Scientist: This site on a Flavobacteriaceae gamma-glutamylcyclotransferase mixes exposed hydrophobic side chains with charged ones, spread over a strand edge, a helix and several loops. A binder has to cover the greasy parts while leaving polar groups access to water or a partner.

The target sequence is: MSLATNDSFWVFGYGSIIWDNSMFEPLKELDAKLIGAHREFNKKSIKSRGTKDKPGLALGLEYGGECVGKAFLINKSYWQDLKRREGGYIPIKTPNDKMKVVTSENKILTCTVFFTDQLSKNYVPENVSIEERAEIIRTAEIGENGNGRDYLKEINDFLEEKNVYDRRIKDLYSIVFQNK

The starting minibinder, 74 residues long, is: GVASLTPEEKEQLKRLLVRMEQAKNYVPDDMELPNFDFDNDADFEALFDNPPPDETPEERQARIEKYRRIYRAL

Predicted structure:
């Protein structure tokens, strides 16, 4: 069953698009969960939340686990704007062999997911420790959309509001904000 | 062969293979799913169509050639 029309499509948001999406004029939004991938700060941010000289980190995906977020129904006329905003990510159609997006009623959505481009020079691979990720966030220069600590706080606040335990985000938040 | 790759290049090969699997479900500009043949140079280069904003065309081409060499080690 399709929940989209010929002129619209669903996109899954797991980061800033959850709270910063008005430019796309979403037609609908649903609570949703991505099964098969988890959020991770695995992409260097060189403009939005850091600079070329002192980059920050942005959210992306790694395979495995799950990721609570939101699905947004967007007119196809915004596709190019969305791709431009999601530079350094690969748009992947779900469901597929590795991932699916489900609603709170356990319906599967045909949904676009933006996955971190692991071939990019800005990819931060899984062997980079949580302590190293925290140091990047703490030392980043302020970017065009603010500092990386605020970005981490925003996703942490969303997850707390939804009563979602995301251990990776919680642990990273603890290291960055609690001066440990 | 693959045995000639450095540990870093082997890790890059793993990422390339993941990216090639993702291509089966890639959403292109016309929003129709493509059918890729990565032995074809144009299809291989399409894996790199979403460069980061700070990458120059020359840097993008160098990155493509690096991954092509790694792929050809298979």
């Amino acid at each position: 069953m399709s929940l989209a029309t010929n002129d619209s499509f669903w996109v899954f948001g797991y980061g800033s698009i959850i709270w910063d999406n008005s430019m796309f004029e979403p037609l609908k939004e649903l609570d949703a969960k991505l099964i098969g991938a988890h959020r991770e700060f695995n992409k260097k941010s060189i403009k939005s939340r850091g600079t070329k000289d002192k980059p920050g980190l942005a959210l992306g995906l790694e395979y495995g686990g799950e990721c609570v977020g939101k699905a947004f129904l967007i007119n196809k006329s915004y596709w190019q704007d969305l791709k431009r905003r999601e530079g350094g990510y690969i748009p992947i159609k779900t469901p597929n062999d590795k991932m699916k997006v489900v609603t709170s009623e356990n319906k599967i959505l045909t949904c676009t997911v933006f996955f971190t481009d692991q071939l990019s020079k800005n990819y931060v691979p899984e062997n980079v420790s949580i302590e190293e990720r925290a140091e990047i966030i703490r030392t980043a220069e302020i970017g065009e959309n603010g500092n990386g600590r605020d970005y981490l706080k925003e996703i942490n606040d969303f997850l707390e509001e939804k009563n979602v335990y995301d251990r990776r985000i919680k642990d990273l938040y603890s290291i960055v904000f609690q001066n440990k | 062969g693959v045995a000639s790759l450095t540990p870093e290049e082997k890790e890059q090969l793993k990422r390339l293979l993941v990216r090639m699997e993702q291509a089966k479900n890639y959403v292109p500009d016309d929003m129709e799913l493509p059918n890729f043949d990565f032995d074809n140079d144009a299809d291989f280069e399409a894996l790199f169509d979403n460069p980061p904003p700070d990458e120059t065309p020359e840097e993008r081409q160098a990155r493509i050639e690096k991954y092509r060499r790694i792929y050809r080690a298979l």

Colleague: All the structures and changes in binding here are computed, and none is confirmed by experiment. Each variant is compared with the current lead, initially the starting design.

Scientist: The binder's loop residue Asp54 touches target Ile46, forms a salt bridge with Lys121 and hydrogen-bonds to Asn122. Does D54T leave binding unchanged?

Colleague: Yes, predicted binding is about the same. Threonine keeps only the Ile46 contact, so the polar links seem to add little, perhaps because water competes for them.

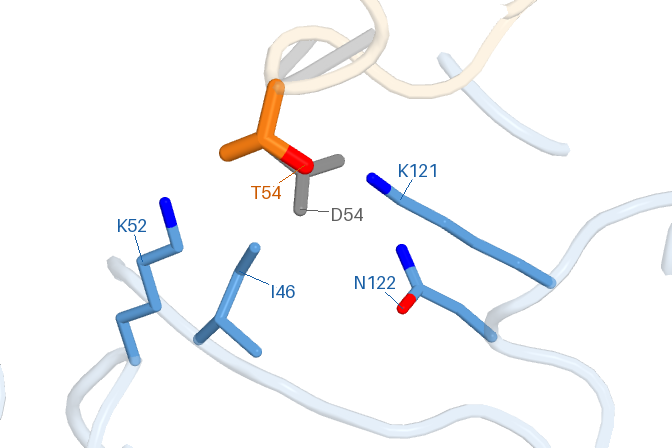
D54T beside target Ile46, Lys121 and Asn122, with the old side chain gray, the new one orange and target residues blue. The close-ups each come from a single predicted structure, whose polar contacts are dashed; the text follows the consensus of the predictions, so the two can differ.

Scientist: Asn25, in the binder's first helix, makes a backbone hydrogen bond with target Lys93 and rests against Asn96. If we make N25D, do we lose affinity?

Colleague: No, predicted affinity holds. Aspartate keeps both contacts, as one might expect of a similar shape and a bond made through the main chain.

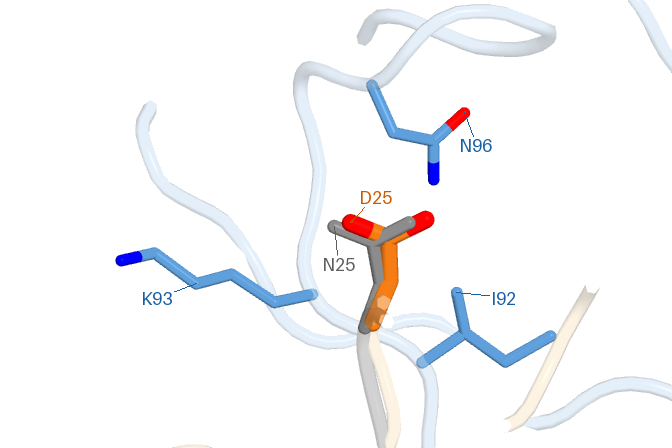
N25D with target Ile92, Lys93 and Asn96.

Scientist: The binder's Leu16, in the first helix, lies against target Leu119, and its loop residue Pro52 grazes target Ser120 and Asn122. Does binding survive L16Y with P52M intact?

Colleague: No, it is predicted to weaken. Tyr16 still meets Leu119, but Met52 finds no lasting partner. Despite new salt bridges elsewhere, binder Phe48, Asn50 and Asp54 lose contacts with target Leu119, Tyr89 and Ile46, respectively. Either edit could be disturbing that stretch.

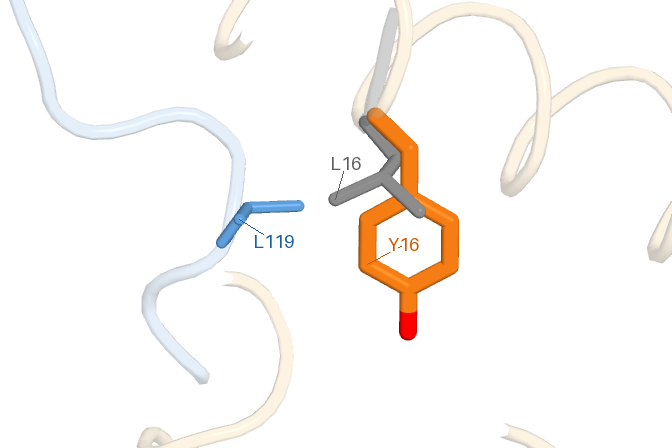
L16Y beside target Leu119.

Scientist: Does P52N alone, replacing that lightly touching proline, leave binding unchanged?

Colleague: Yes, the prediction hardly moves. Asparagine lies against target Ser120 and hydrogen-bonds to it and to the Lys121 backbone. Those bonds may only repay the cost of shedding water.

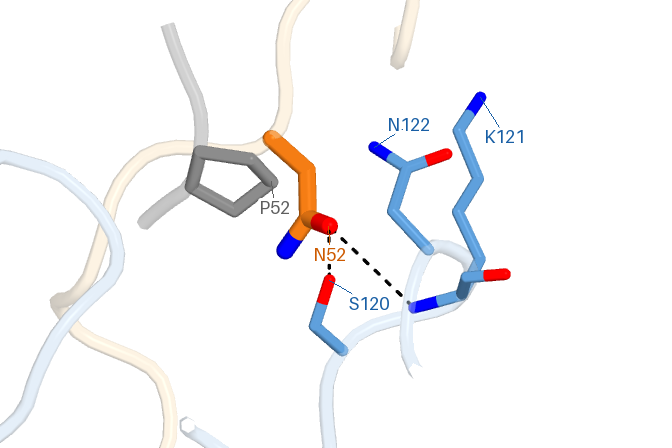
P52N with target Ser120, Lys121 and Asn122.

Scientist: Val2, near the binder's amino terminus, makes no persistent contact with the target. Does V2S cost affinity?

Colleague: No, computed affinity is kept. Serine also stays clear of the target, which probably explains the indifference.

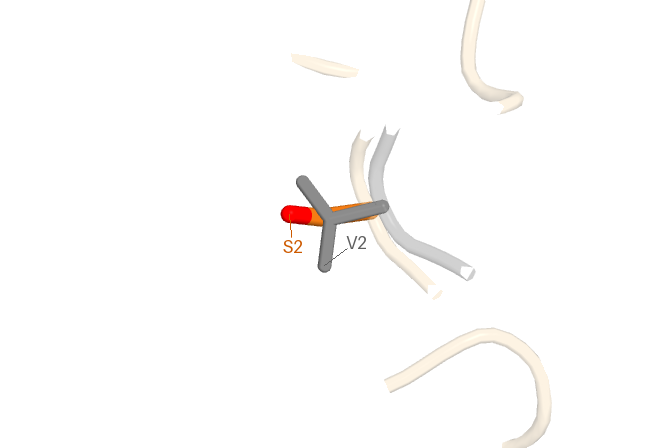
V2S, with no target residue near enough to draw.

Scientist: In the binder's first helix, Leu16 touches target Leu119, and Arg19 lies across Ile90 and Leu119. Does binding survive L16I with R19M?

Colleague: It weakens in the prediction. Met19 keeps both neighbors and adds target Asp117, but Ile16 only brushes Leu119. Poorer coverage of that leucine could be responsible, though the edits aren't separated.

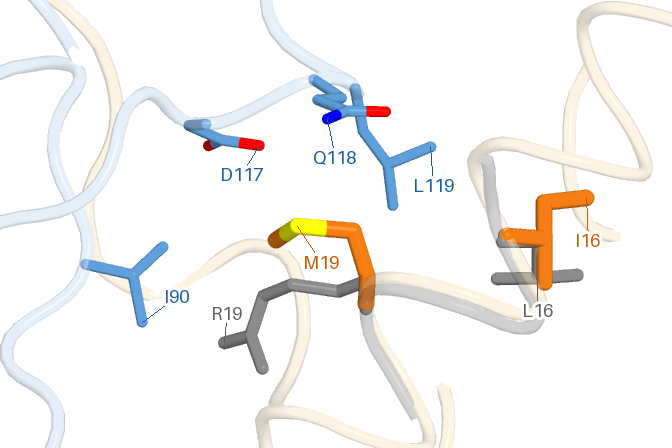
L16I and R19M with target Ile90, Asp117, Gln118 and Leu119.

Scientist: Arg63, in the binder's third helix, hydrogen-bonds to the backbone of target Leu119. Does R63L leave binding unchanged?

Colleague: No, predicted binding goes up, and this becomes the current lead. Leu63 itself only skims Leu119. Binder Pro51 gains a backbone hydrogen bond with target Gly88, Pro52 settles against that glycine, and Asp29 bonds to target Trp79. Meanwhile binder Leu16 leaves Leu119, and Asn50 releases target Tyr89. Removing the long, charged side chain may let the binder seat differently.

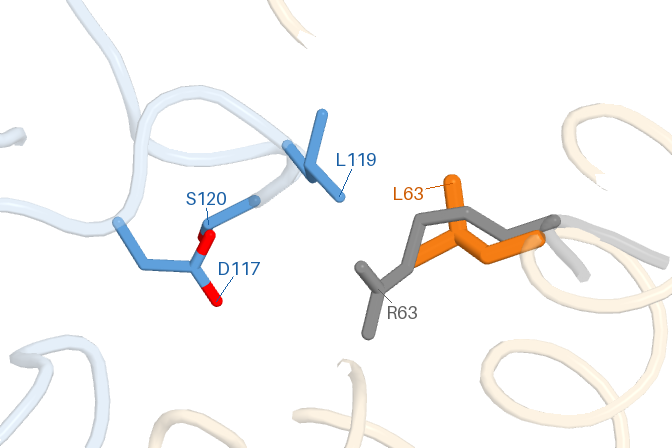
R63L with target Asp117, Leu119 and Ser120.

Scientist: Glu21, in the binder's first helix, sits near the like charge of target Asp97. If we make E21V, do we lose affinity?

Colleague: No, predicted affinity stays level. Valine removes the charge without finding a contact, and binder Asp29 loses its bond to target Trp79. Any repulsion was probably mild, so the lead keeps Glu21.

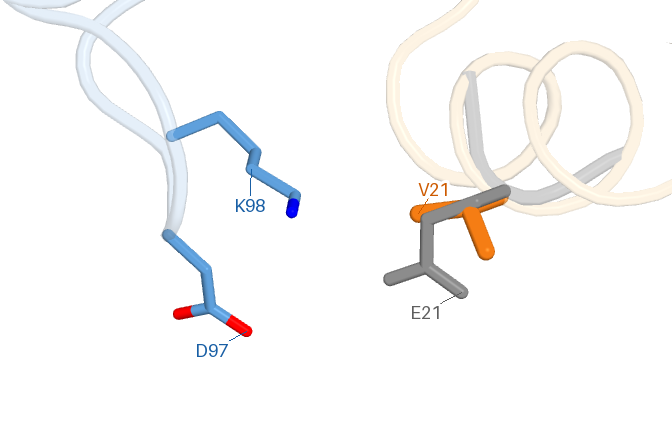
E21V near target Asp97 and Lys98.

Scientist: Phe48, in the binder's second helix, covers target Leu119, which Leu63 skims. Does binding come through F48Y with L63I intact?

Colleague: No, the model has it weakening. Tyr48 contacts target Asp117, Leu119 and Ser120, while Ile63 grazes Leu119 and Lys121. The binder gains polar links to target Lys83 but loses backbone bonds to Gly88 and Lys121. That looks like a poor trade, which either edit might cause.

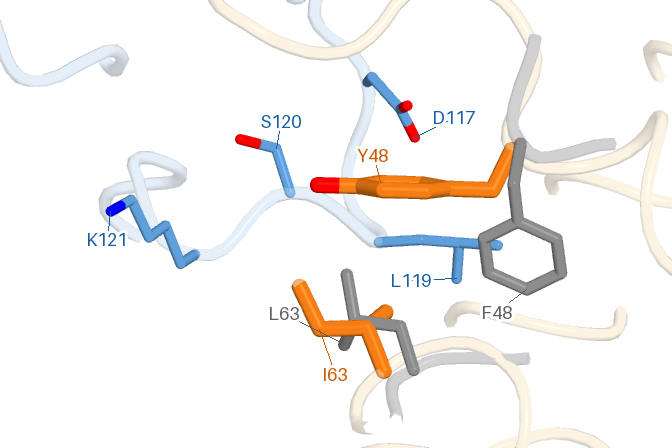
F48Y and L63I with target Asp117, Leu119, Ser120 and Lys121.

Scientist: Back at binder Asn25, with its backbone bond to target Lys93 and its contact with Asn96, does N25Y leave binding unchanged?

Colleague: Yes, essentially unchanged by prediction. Tyrosine keeps both and also reaches target Asp97. A ring probably gains little against such polar neighbors.

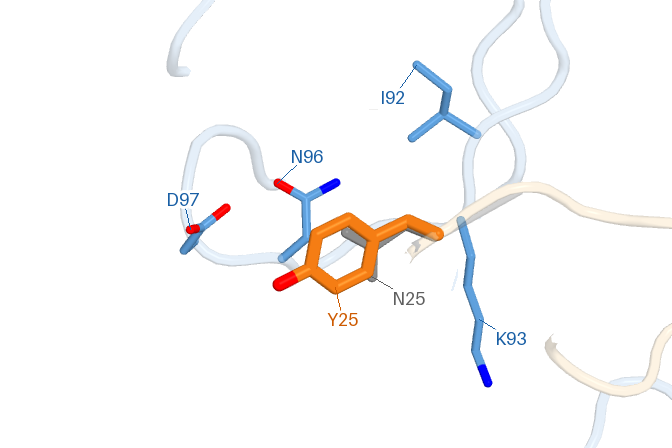
N25Y with target Ile92, Lys93, Asn96 and Asp97.

Scientist: Binder Arg19 spans target Ile90 and Leu119. Do we lose affinity with R19S?

Colleague: No, modelled affinity is retained. Serine touches only Leu119, while binder Arg15 picks up target Pro125. Arginine's length and charge appear dispensable, which shifts suspicion toward L16I in the earlier pair without proving it.

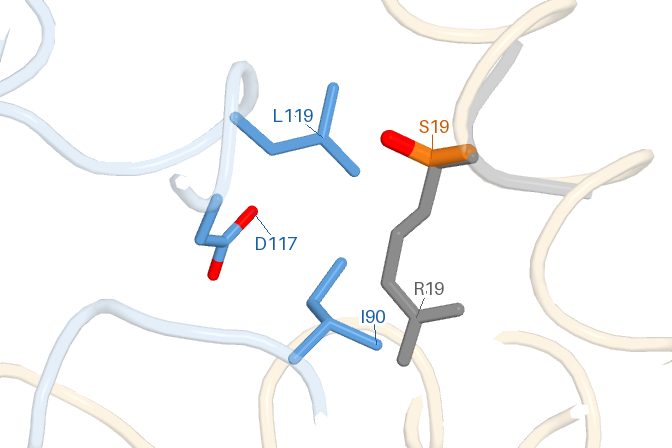
R19S with target Ile90, Asp117 and Leu119.

Scientist: The binder's loop residue Val27 nestles among target Trp79, Pro91, Ile92 and Lys93, with a backbone bond to Pro91. Next to it, Pro28 brushes Trp79. Does binding survive V27I with P28G?

Colleague: Yes, it is predicted to improve, and both edits join the current lead. Ile27 keeps those contacts and adds target Thr112. Gly28 makes a backbone hydrogen bond to Trp79, and binder Asp29 now bonds to target Trp79 and Gln80 through its backbone rather than its side chain. Either fuller packing or a freer loop could account for the gain.

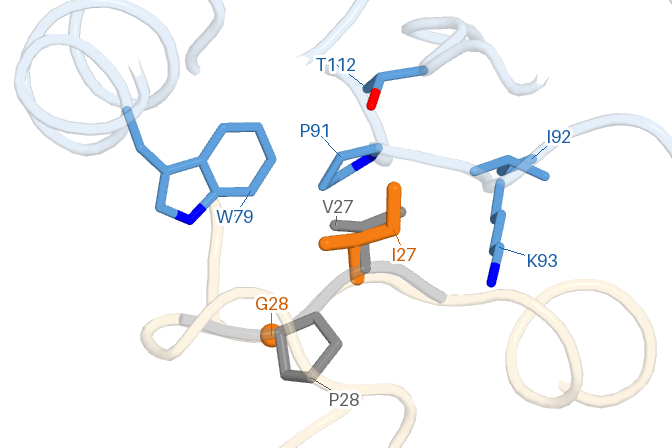
V27I and P28G with target Trp79, Pro91, Ile92, Lys93 and Thr112.

Scientist: In the lead, the binder's loop residue Asn50 shares a backbone hydrogen bond with target Gly88. Does N50W leave binding unchanged?

Colleague: No, predicted binding goes down. Tryptophan keeps that bond and lies on target Ile90 and Pro91. However, binder Ile27 loses its packing against Pro91, and Asp29 loses its backbone bonds to Trp79 and Gln80. The bulky ring seems to displace the loop already there.

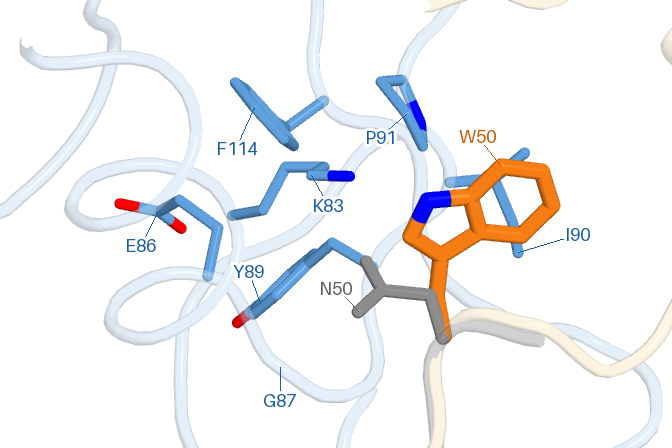
N50W with target Lys83, Gly87, Tyr89, Ile90 and Pro91.

Scientist: Binder Arg19 touches target Ile90 and Leu119, and Phe48 also lies on Leu119. If we make R19K with F48R, do we lose affinity?

Colleague: Yes, predicted affinity falls sharply. Lys19 keeps Leu119 and forms a salt bridge with target Asp117, but Arg48 has no stable contact. The binder moves on the target, and Gly28 and Asp29 lose their backbone bonds to the target helix. Since position 19 tolerates serine, swapping the hydrophobic ring for a charge is the likelier cause, though it isn't isolated.

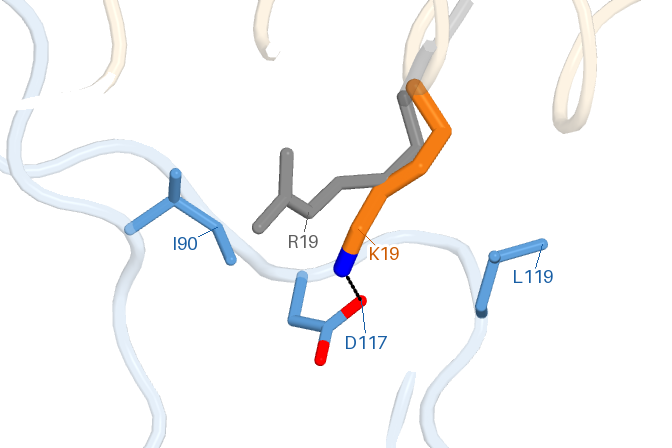
R19K with target Ile90, Asp117 and Leu119.

Scientist: Binder Asn25 still meets target Lys93 and Asn96. Does binding survive N25Y now that the lead has Ile27 and Gly28?

Colleague: Yes, intact according to the prediction. Tyrosine again keeps both contacts and adds target Asp97, with no evident benefit, so Asn25 stays.

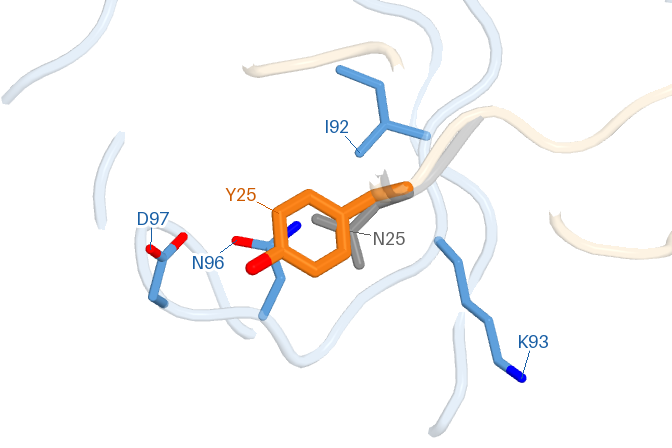
N25Y in the Ile27 and Gly28 background, with target Ile92, Lys93, Asn96 and Asp97.

Scientist: The binder's loop residue Leu33 leans on target Lys93. Does L33I leave binding unchanged?

Colleague: No, computed binding rises, making this the current lead. Isoleucine leans on the same lysine, so the contacts don't explain the gain. Branching nearer the backbone might steady the loop, but that is conjecture.

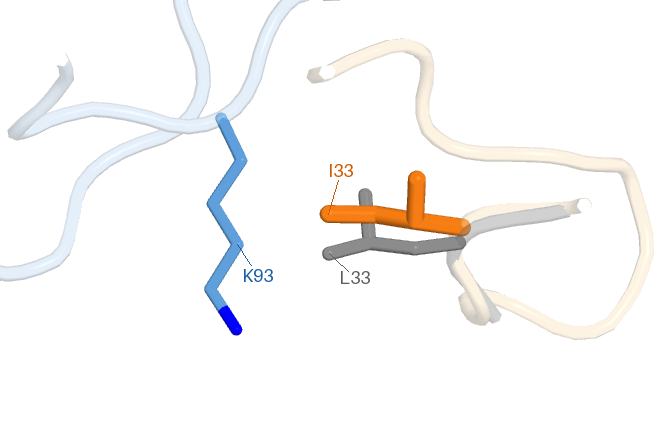
L33I beside target Lys93.

Scientist: Binder Ile27 contacts target Trp79, Pro91, Ile92, Lys93 and Thr112. If we revert it with I27V, do we lose affinity?

Colleague: No, predicted affinity is about equal. Valine gives up only Thr112 and preserves the backbone bond to Pro91. This suggests P28G supplied most of the earlier pair's gain, although position 33 has changed since. The lead retains Ile27.

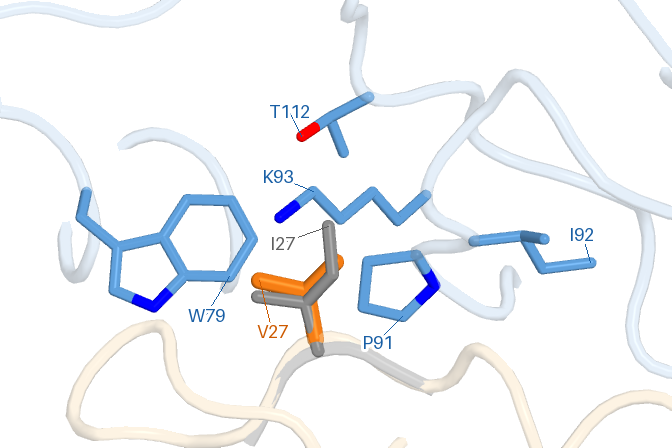
I27V with target Trp79, Pro91, Ile92, Lys93 and Thr112.

Scientist: Binder Asp29 has backbone bonds to target Trp79 and Gln80 and a salt bridge with Lys83, while Ile33 touches target Lys93. Does binding survive D29T with I33T?

Colleague: Yes, it is predicted to stay much the same. Thr29 keeps the backbone bonds without the salt bridge, and Thr33 comes away from the target. Neither lost contact seems essential, though the edits could offset each other. Threonine branches like isoleucine, which fits the conjecture about loop shape.

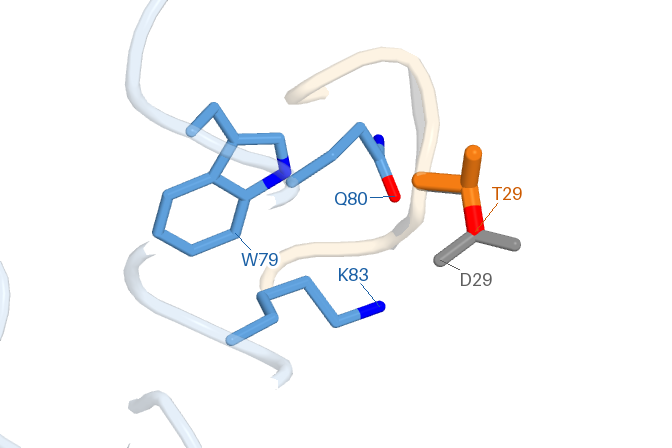
D29T with target Trp79, Gln80 and Lys83.

Scientist: Which design comes out best overall?

Colleague: The one carrying R63L, V27I, P28G and L33I. It is predicted to bind far better than the start, with a confidently modelled interface.

Its sequence is: GVASLTPEEKEQLKRLLVRMEQAKNYIGDDMEIPNFDFDNDADFEALFDNPPPDETPEERQALIEKYRRIYRAL

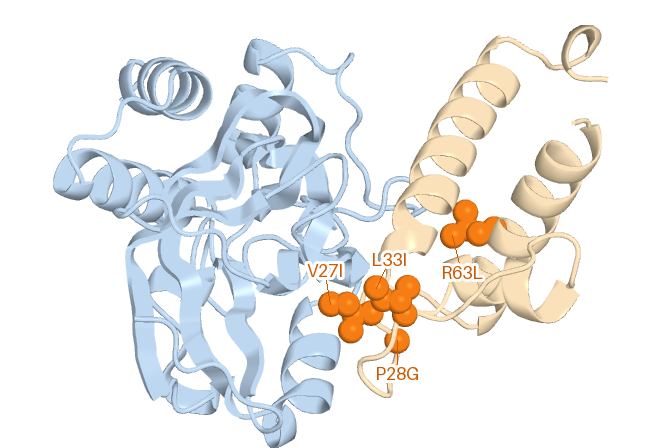
The final complex, with the target pale blue, the binder pale orange and side chains that differ from the start as orange spheres.

Scientist: So what does this target want from a binder?

Colleague: The predictions favor a loop whose backbone can reach the target. Binder positions 25 and 27 pair with the strand at target Lys93 and Pro91, positions 28 and 29 bond to the helix at Trp79 and Gln80, and positions 50 and 51 meet Gly88. That arrangement does well with valine or isoleucine at 27, glycine at 28 and a branched residue such as isoleucine at 33. Binder Tyr26 and Met31, never varied, cover the hydrophobic surface around target Pro91 and Trp79.

Around target Leu119, the predictions favor keeping binder Phe48, with Tyr67 alongside and leucine rather than arginine at 63. They argue against tryptophan at 50 and, less certainly because those edits came in pairs, against replacing Leu16 or Phe48. Binder positions 2, 19, 21, 25, 52 and 54 each tolerate a substitution without benefiting. Extra salt bridges or added bulk bring no predicted gain when they come at the expense of the backbone hydrogen bonds.